Q: The target is a Bacillales protein with a ribosomal protein eL8/eL30/eS12/Gadd45 domain: MDKLYQLLGLAARAGKLVSGEEQVLRAIRSGRAFLVLISQDAAKNAAKKIADKCTYYQVPLSQAGSRRQLGRAVGKGERVVVAVVDPGFSRLMRNRIRVTDGGD

The starting design is a 70-residue minibinder: SSSRAERRERVLLLFLIQMLRFLAILIRMLERGRISEEQLREDAELLYDAVLEEMERAEEEEEEEEEEEQ

Predicted complex (target, then binder):
């Protein structure tokens, strides 16, 4: 069981996630995004656009599973990209990402 | 420099503030009918464990910094 996906589900129920390329880009530009998660199977042009904006606005970006896994975590169909719009949830999720990025 | 006890109190205070913020979020969800009491307990336990782990890591990092400065 992955605590990252449990935290994502909780954040989604709390109204602390946005999903979809356009909503995520708006959240990044407006300073509301504290963490962006993108599926490993995102199209290259969408992934580059998101990554460029995250770099410019200094928003953490990480890959997290397939679009099906992200969609299931947020209680929806497939989702390619989500933004966490809460600093508390973002901090907890980032701790899990560092652990699961899996250096020995 | 601060004493070790003062630093532990600061970390504990930050933990409490974080937990209060998360609990307020959960209570609003309960009041709006978005979760049940059982779901609230499960979500609170998840958040408590995650925040506690972060607090313990922060205390360990501060202890390491103090030892290096001595």
């Amino acid at each position: 069981m992955d605590k990252l996906y449990q935290l994502l589900g909780l954040a989604a129920r709390a109204g602390k996630l946005v999903s979809g390329e356009e909503q995520v880009l708006r959240a990044i530009r407006s300073g509301r995004a504290f963490l962006v998660l993108i599926s490993q199977d995102a199209a290259k042009n969408a992934a580059k656009k998101i990554a460029d904006k995250c770099t410019y606005y200094q928003v953490p970006l990480s890959q997290a599973g397939s679009r099906r896994q992200l969609g299931r975590a947020v209680g929806k169909g497939e989702r390619v990209v989500v933004a966490v719009v809460d600093p508390g949830f973002s901090r907890l999720m980032r701790n899990r990402i560092r652990v699961t990025d899996g250096g020995d | 420099s601060s004493s070790r006890a003062e630093r532990r109190e600061r970390v504990l205070l930050l933990f409490l503030i974080q937990m209060l913020r998360f609990l307020a979020i959960l209570i609003r969800m309960l009041e709006r009918g978005r979760i049940s009491e059982e779901q609230l307990r499960e979500d609170a336990e998840l958040l408590y464990d995650a925040v506690l782990e972060e607090m313990e890591r922060a205390e360990e990092e501060e202890e390491e910094e103090e030892e290096e400065e001595q």

Where do they meet?

A: Two binder helices cover the target's hydrophobic L7, L10, F89 and L92, which are bordered by its charged K3, R13, K16, D86, R91 and R96. Every structure and outcome here is computed, and none is measured.

Q: The starting design is our first baseline. True or false: the binder replacement D43E changes binding very little.

A: False; predicted binding deteriorates sharply. Binder D43, in helix 2, rests against target L10 and forms a salt bridge with target R13. With glutamate, no reliable bound arrangement emerges. The charge is unchanged, which suggests that the extra length fits poorly.

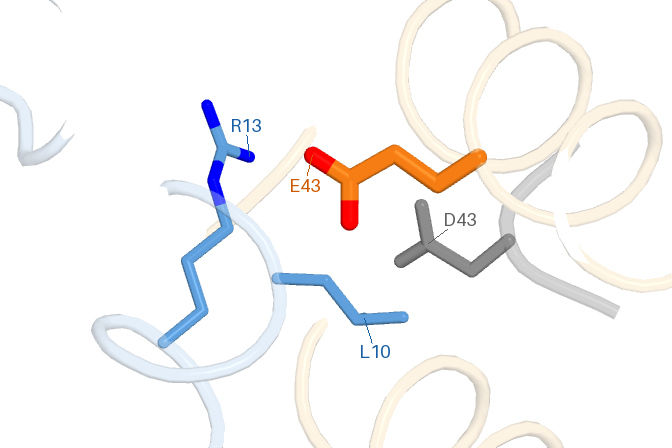
D43E beside target L10 and R13, with the old side chain gray, the new one orange and target residues blue. Dashes in these pictures mark polar contacts in a single prediction; a bond that most other predictions lack is treated as absent in the text.

Q: Is binding preserved, improved or reduced following R21H+E62V?

A: Improved, in the prediction, making this the baseline. In helix 1, binder R21 pairs with target D86 but sits near the target's positive K16. Histidine hydrogen-bonds to D86 instead and, being mostly neutral, may ease the repulsion. Binder I25 also gains contact with target K16, and binder M29 with target L10. Position 62 makes no lasting contact either way, though the trial does not separate the two replacements.

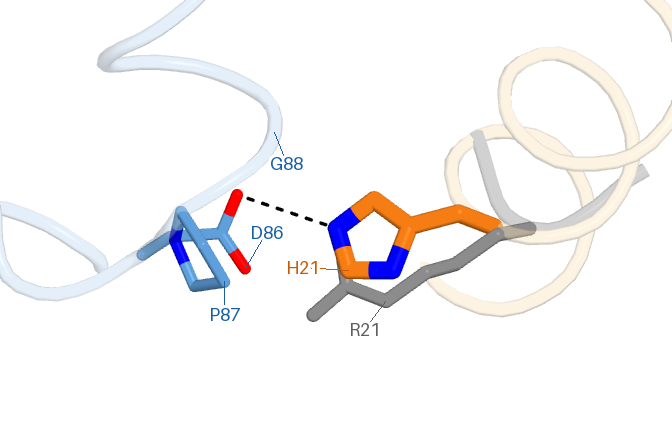
R21H with target D86, P87 and G88.

Q: What would you expect D43Q+L46F to do to binding strength, if anything?

A: Probably weaken it greatly. Glutamine removes the charge that pairs with target R13, while phenylalanine enlarges a helix 2 side chain lying against target K3, Q6 and L7. No credible complex is predicted. Given D43E, position 43 is a suspect, but neither replacement is isolated.

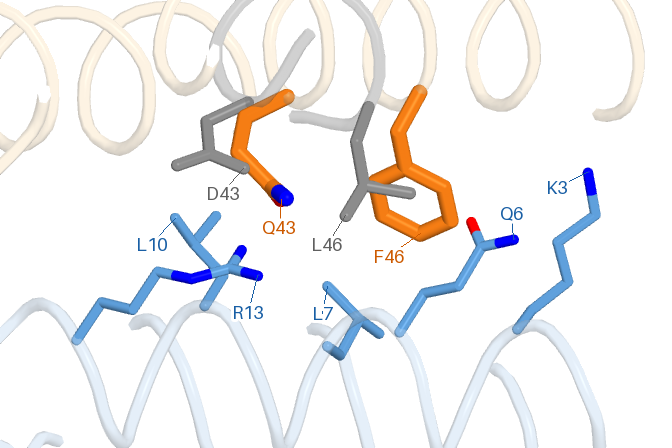
D43Q+L46F with target K3, Q6, L7, L10 and R13.

Q: How would you describe the impact of I25K?

A: Strongly negative, most likely. Binder I25, in helix 1, nestles against target K16 and F89, whereas lysine only grazes target R13, A14 and G15. The binder shifts, its H21 loses the hydrogen bond, and its F22 leaves target G88 and L92. A positive charge probably suits neither the aromatic ring nor the basic residues nearby.

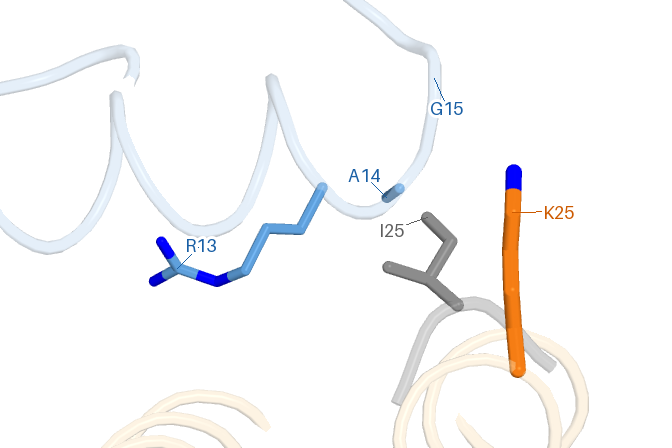
I25K with target R13, A14 and G15, the old binder overlaid on the new pose.

Q: Does E54V strengthen the binder's hold?

A: No, predicted binding gets weaker. Binder E54, in helix 2, makes a salt bridge with target R91 and a hydrogen bond with target N95. Valine touches both, plus target L92, but can form neither bond. The binder also shifts and loses its hydrogen bond to target D86. Here, the added packing apparently fails to repay those losses.

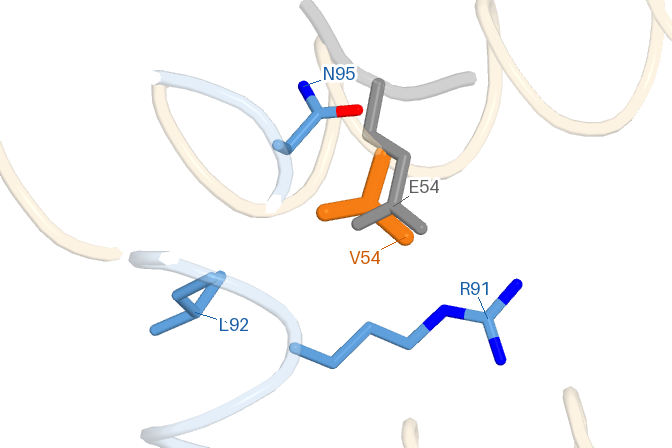
E54V with target R91, L92 and N95.

Q: Explain briefly how Q18D+L46F+A50E+E54V changes binding.

A: It boosts predicted binding, and all four replacements enter the baseline. In helix 1, Q18D turns a glancing contact into a salt bridge with target R91. A50E keeps contact with target L92 and adds a bridge to target R96, although binder E53 loses its bridges to target K3 and R96. L46F trades target K3 for L10 while keeping Q6 and L7, and binder V54 lies against target L92 and N95.

E54V hurts alone, so perhaps it is tolerated because D18 takes over its charge partner. No single replacement can claim the gain.

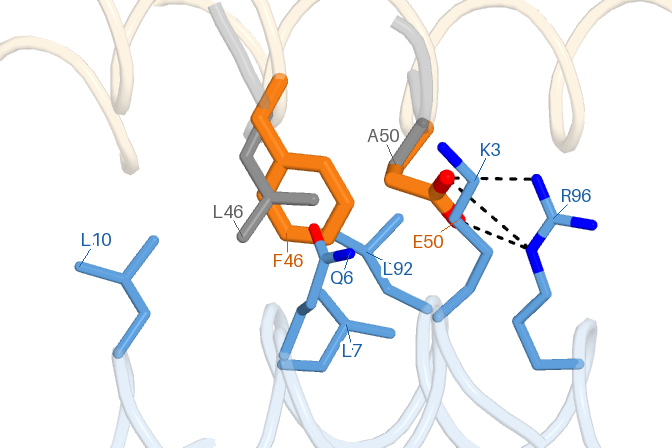
L46F and A50E with target K3, Q6, L7, L10, L92 and R96.

Q: True or false: against this baseline, F46L+L47F changes binding very little.

A: False; computed binding deteriorates greatly. Leucine at 46 keeps target Q6 and L7 but no longer reaches L10. Next door, phenylalanine at 47 keeps target L10 and adds F89, while binder I25 loses target K16. Moving the ring one position along may unsettle the fit across both helices.

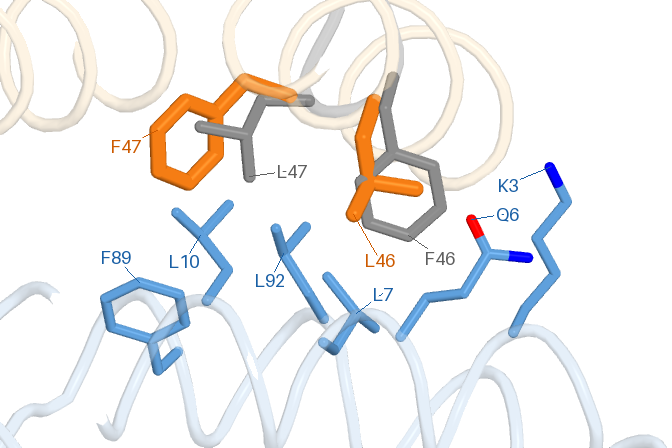
F46L+L47F with target Q6, L7, L10 and F89 among the surrounding residues.

Q: Is binding preserved, improved or reduced following D18E+L47F+E53L+R57Q?

A: Reduced, by prediction. Binder E18 retains the bridge to target R91, and position 53 stays marginal. In helix 2, R57Q keeps a hydrogen bond to target N95 and swaps a like-charge approach to target R98 for another hydrogen bond. Binder F47 adds target F89 and L92. These contacts look favorable and do not explain the decline, though helix 1 loses packing against target K16 and D86.

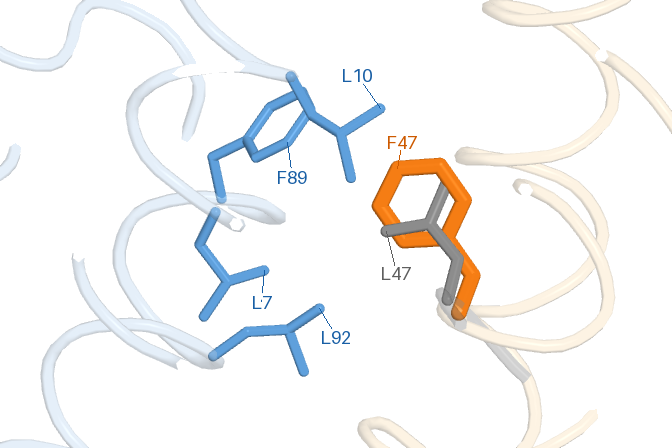
L47F with target L7, L10, F89 and L92.

Q: What would you expect from H21Y+D43W+E50V+R57L?

A: Probably much weaker binding, with no dependable placement of the binder. The original side chains make polar links to target D86, R13, R96 and N95, respectively. Losing two salt bridges and putting bulky tryptophan at 43 are plausible causes, but their shares are unknown.

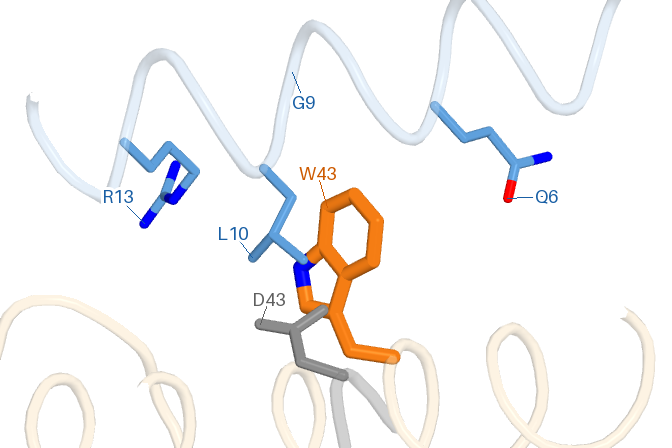
D43W with target Q6, G9, L10 and R13.

Q: How would you describe the impact of E50M+R57N?

A: Very negative, most likely. Methionine at 50 touches target L7 as well as L92 but gives up the bridge to target R96. The shorter asparagine at 57 loses the hydrogen bond to target N95. Extra hydrophobic contact seems a poor substitute for these polar links.

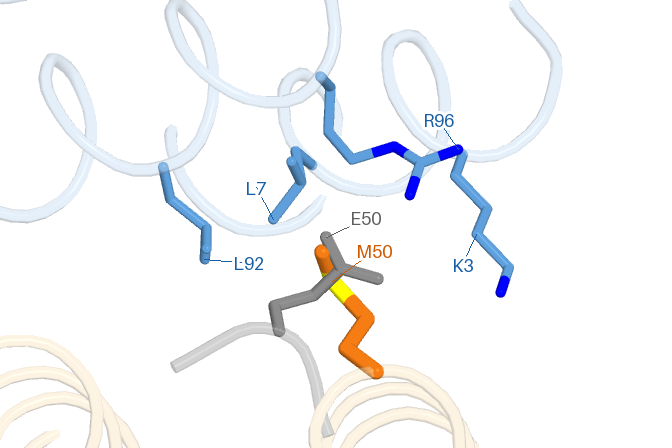
E50M with target K3, L7, L92 and R96.

Q: Does F46Y strengthen the binder's hold?

A: No, modelled binding gets far weaker. Tyrosine hydrogen-bonds to the backbone of target K3 and retains Q6 and L7, but leaves L10. Binder E50 also loses target L92. Accommodating the hydroxyl may draw the ring out of its hydrophobic seat, costing more than the new bond provides.

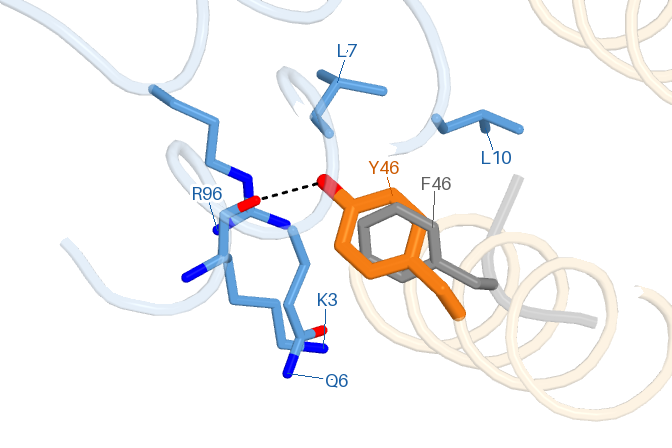
F46Y with target K3, Q6, L7, L10 and R96.

Q: Explain briefly how D18Q+Q39R+F46Q+R57T changes binding.

A: It severely erodes predicted binding, leaving no trustworthy complex. The replacements remove the acid facing target R91, the ring against target L7 and L10, and the arginine bonded to target N95. Q39R, in helix 2, also puts a positive charge near target R13. Any of these could contribute.

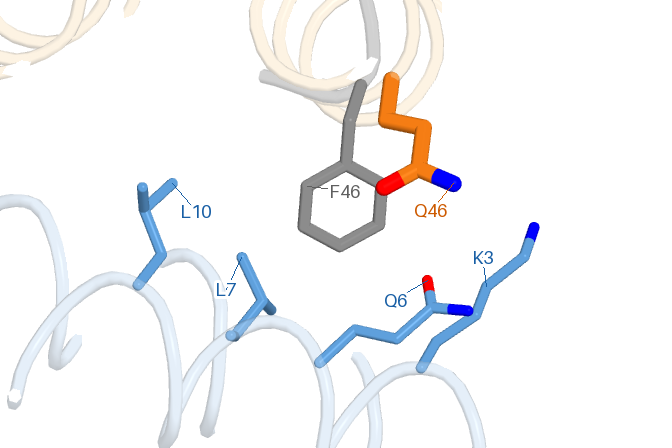
F46Q with target K3, Q6, L7 and L10.

Q: True or false: F22Q+Q39E+E50Q+E53D changes binding very little.

A: False; predicted binding deteriorates steeply, and the binder's placement becomes uncertain. Binder F22, in helix 1, covers target G88, F89 and L92, a surface probably ill suited to polar glutamine. E50Q also neutralizes the partner of target R96. Positions 39 and 53 have only faint contacts beforehand, but cannot be cleared.

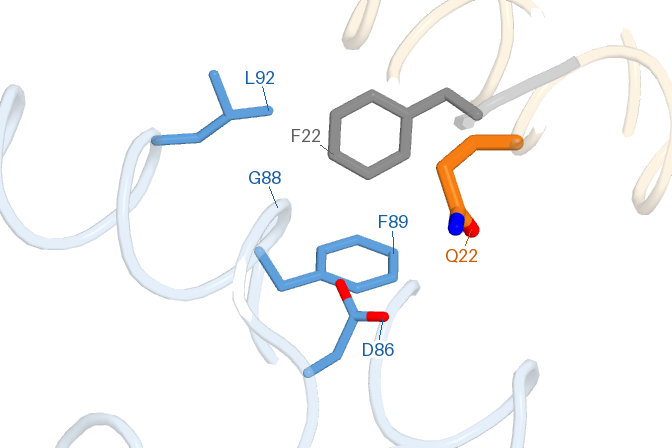
F22Q with target D86, G88, F89 and L92, the variant overlaid on the earlier design's pose.

Q: Is binding preserved, improved or reduced following F22Y+I25N+Q39M+E50Q?

A: Greatly reduced, in a prediction where the binder sits differently. Binder Y22 and N25 leave the target's F89 area for its K3 and Q6 area. Binder Q50 meets target F89 instead of L92 and R96, and binder M39 merely brushes target R96 and V99. Making helix 1's hydrophobic face more polar may undermine the original arrangement.

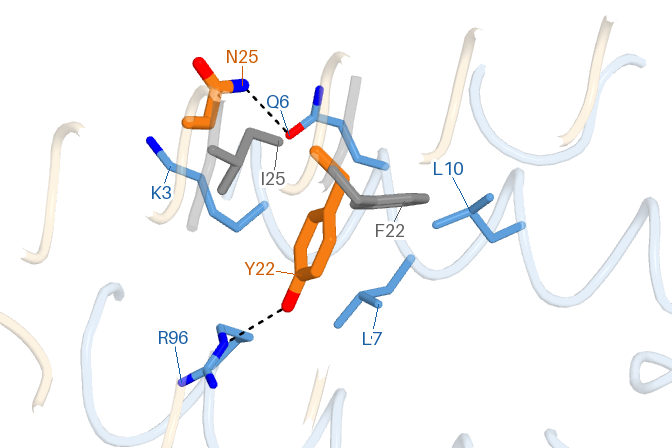
F22Y and I25N with target K3, Q6, L7, L10 and R96, the old binder overlaid on the new pose.

Q: What would you expect I35D+E50V+V51A+E53D to do to binding?

A: Probably weaken it a great deal. The binder shifts: its V50 touches target F89 with no bridge to R96, and the smaller A51 loses target L92. Binder loop position 35 skims target R96 instead of R13, and binder D53 has no lasting contact. Losing the hold around target L92 and R96 may be the reason.

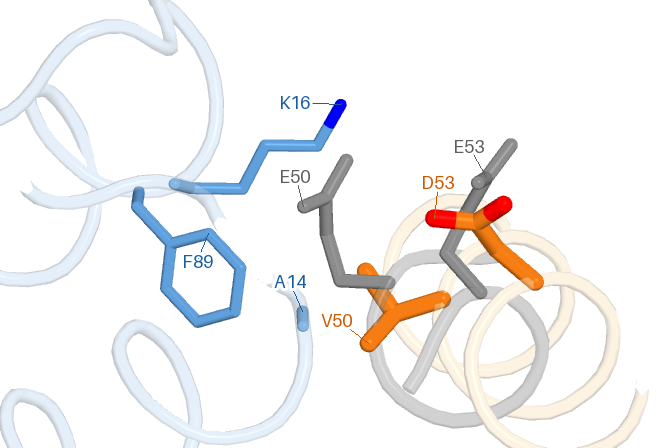
E50V and E53D with target A14, K16 and F89, the old binder overlaid on the new pose.

Q: How would you describe the impact of L14Q?

A: Positive, most likely, and it joins the baseline. Binder L14, in helix 1, has no consistent target contact, whereas glutamine lies against target R91. A polar side chain plausibly suits this charged edge, although no hydrogen bond is evident.

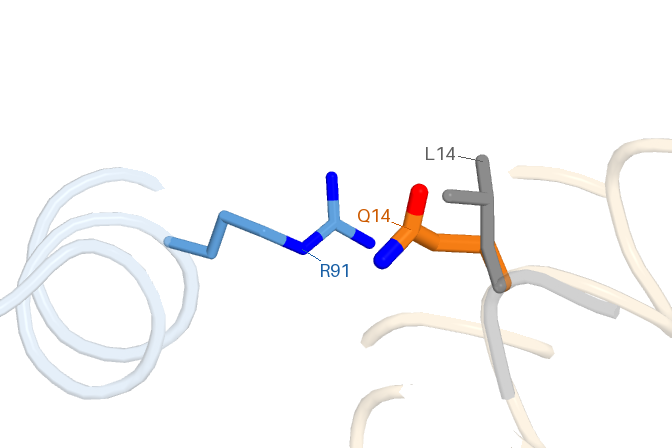
L14Q with target R91.

Q: Does F22W+I25M+V51N+E53Y strengthen the binder's hold?

A: No, computed binding gets much weaker. Tryptophan retains target G88, F89 and L92, and tyrosine gains packing against target N95 and V99. However, methionine loses target K16, asparagine scarcely reaches target L92, and binder M29 and F46 both lose target L10. Added bulk at 22 or polarity at 51 may disturb the central fit.

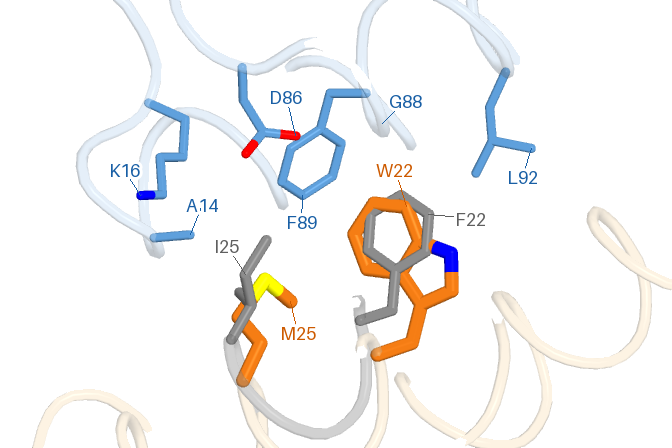
F22W and I25M with target A14, K16, D86, G88, F89 and L92.

Q: Explain briefly how R32E changes binding.

A: It leaves predicted binding about as is, so the baseline stays. Neither side chain at this helix 1 position holds a target contact, which probably explains the tolerance. Binder R34 gains a hydrogen bond to the backbone of target R13, without clear benefit.

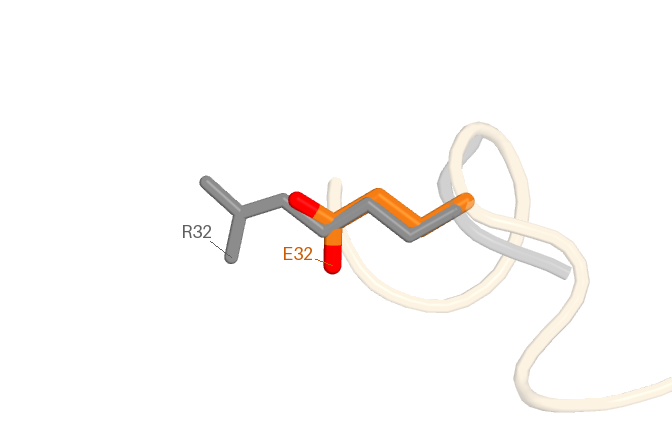
R32E, with no target residue close enough to be drawn.

Q: Which design comes out best overall?

A: The one carrying L14Q+Q18D+R21H+L46F+A50E+E54V+E62V, predicted to bind far better than the start, with a confidently modelled interface: SSSRAERRERVLLQFLIDMLHFLAILIRMLERGRISEEQLREDAEFLYDEVLEVMERAEEEVEEEEEEEQ

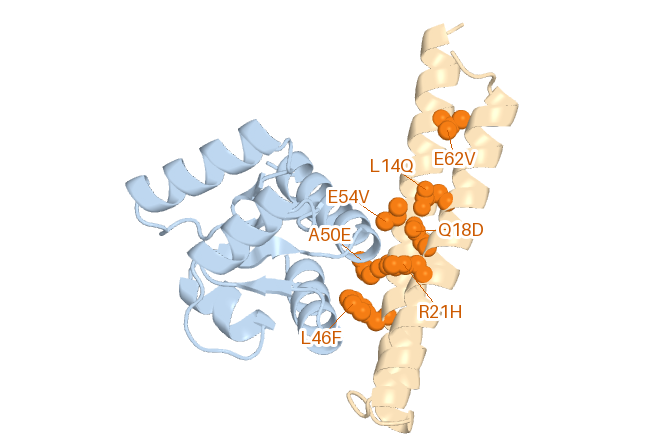
The final complex, with the target pale blue, the binder pale orange and side chains that differ from the start as orange spheres.

Q: What does this target want from a binder?

A: The predictions favor a closely fitted hydrophobic center. On helix 1, binder F22 covers target G88, F89 and L92, I25 meets target K16 and F89, and M29 meets target L10, R13 and A14. On helix 2, binder F46 and L47 share target L10, while V51 and V54 share target L92.

Around that center, they favor acids facing the target's arginines: binder D18 for R91, D43 for R13 and E50 for R96. Largely neutral polar residues suit the edge, with binder H21 at target D86 and Q14 at target R91.

Single replacements argue against lengthening D43, putting lysine at 25, adding a hydroxyl to F46, or leaving target R91 without an acidic partner. Combined replacements, less conclusively, argue against changing F22, enlarging L47 or removing the charge at 50. A new contact tends not to pay in these predictions when it displaces the central packing or costs an arginine on the target its salt bridge.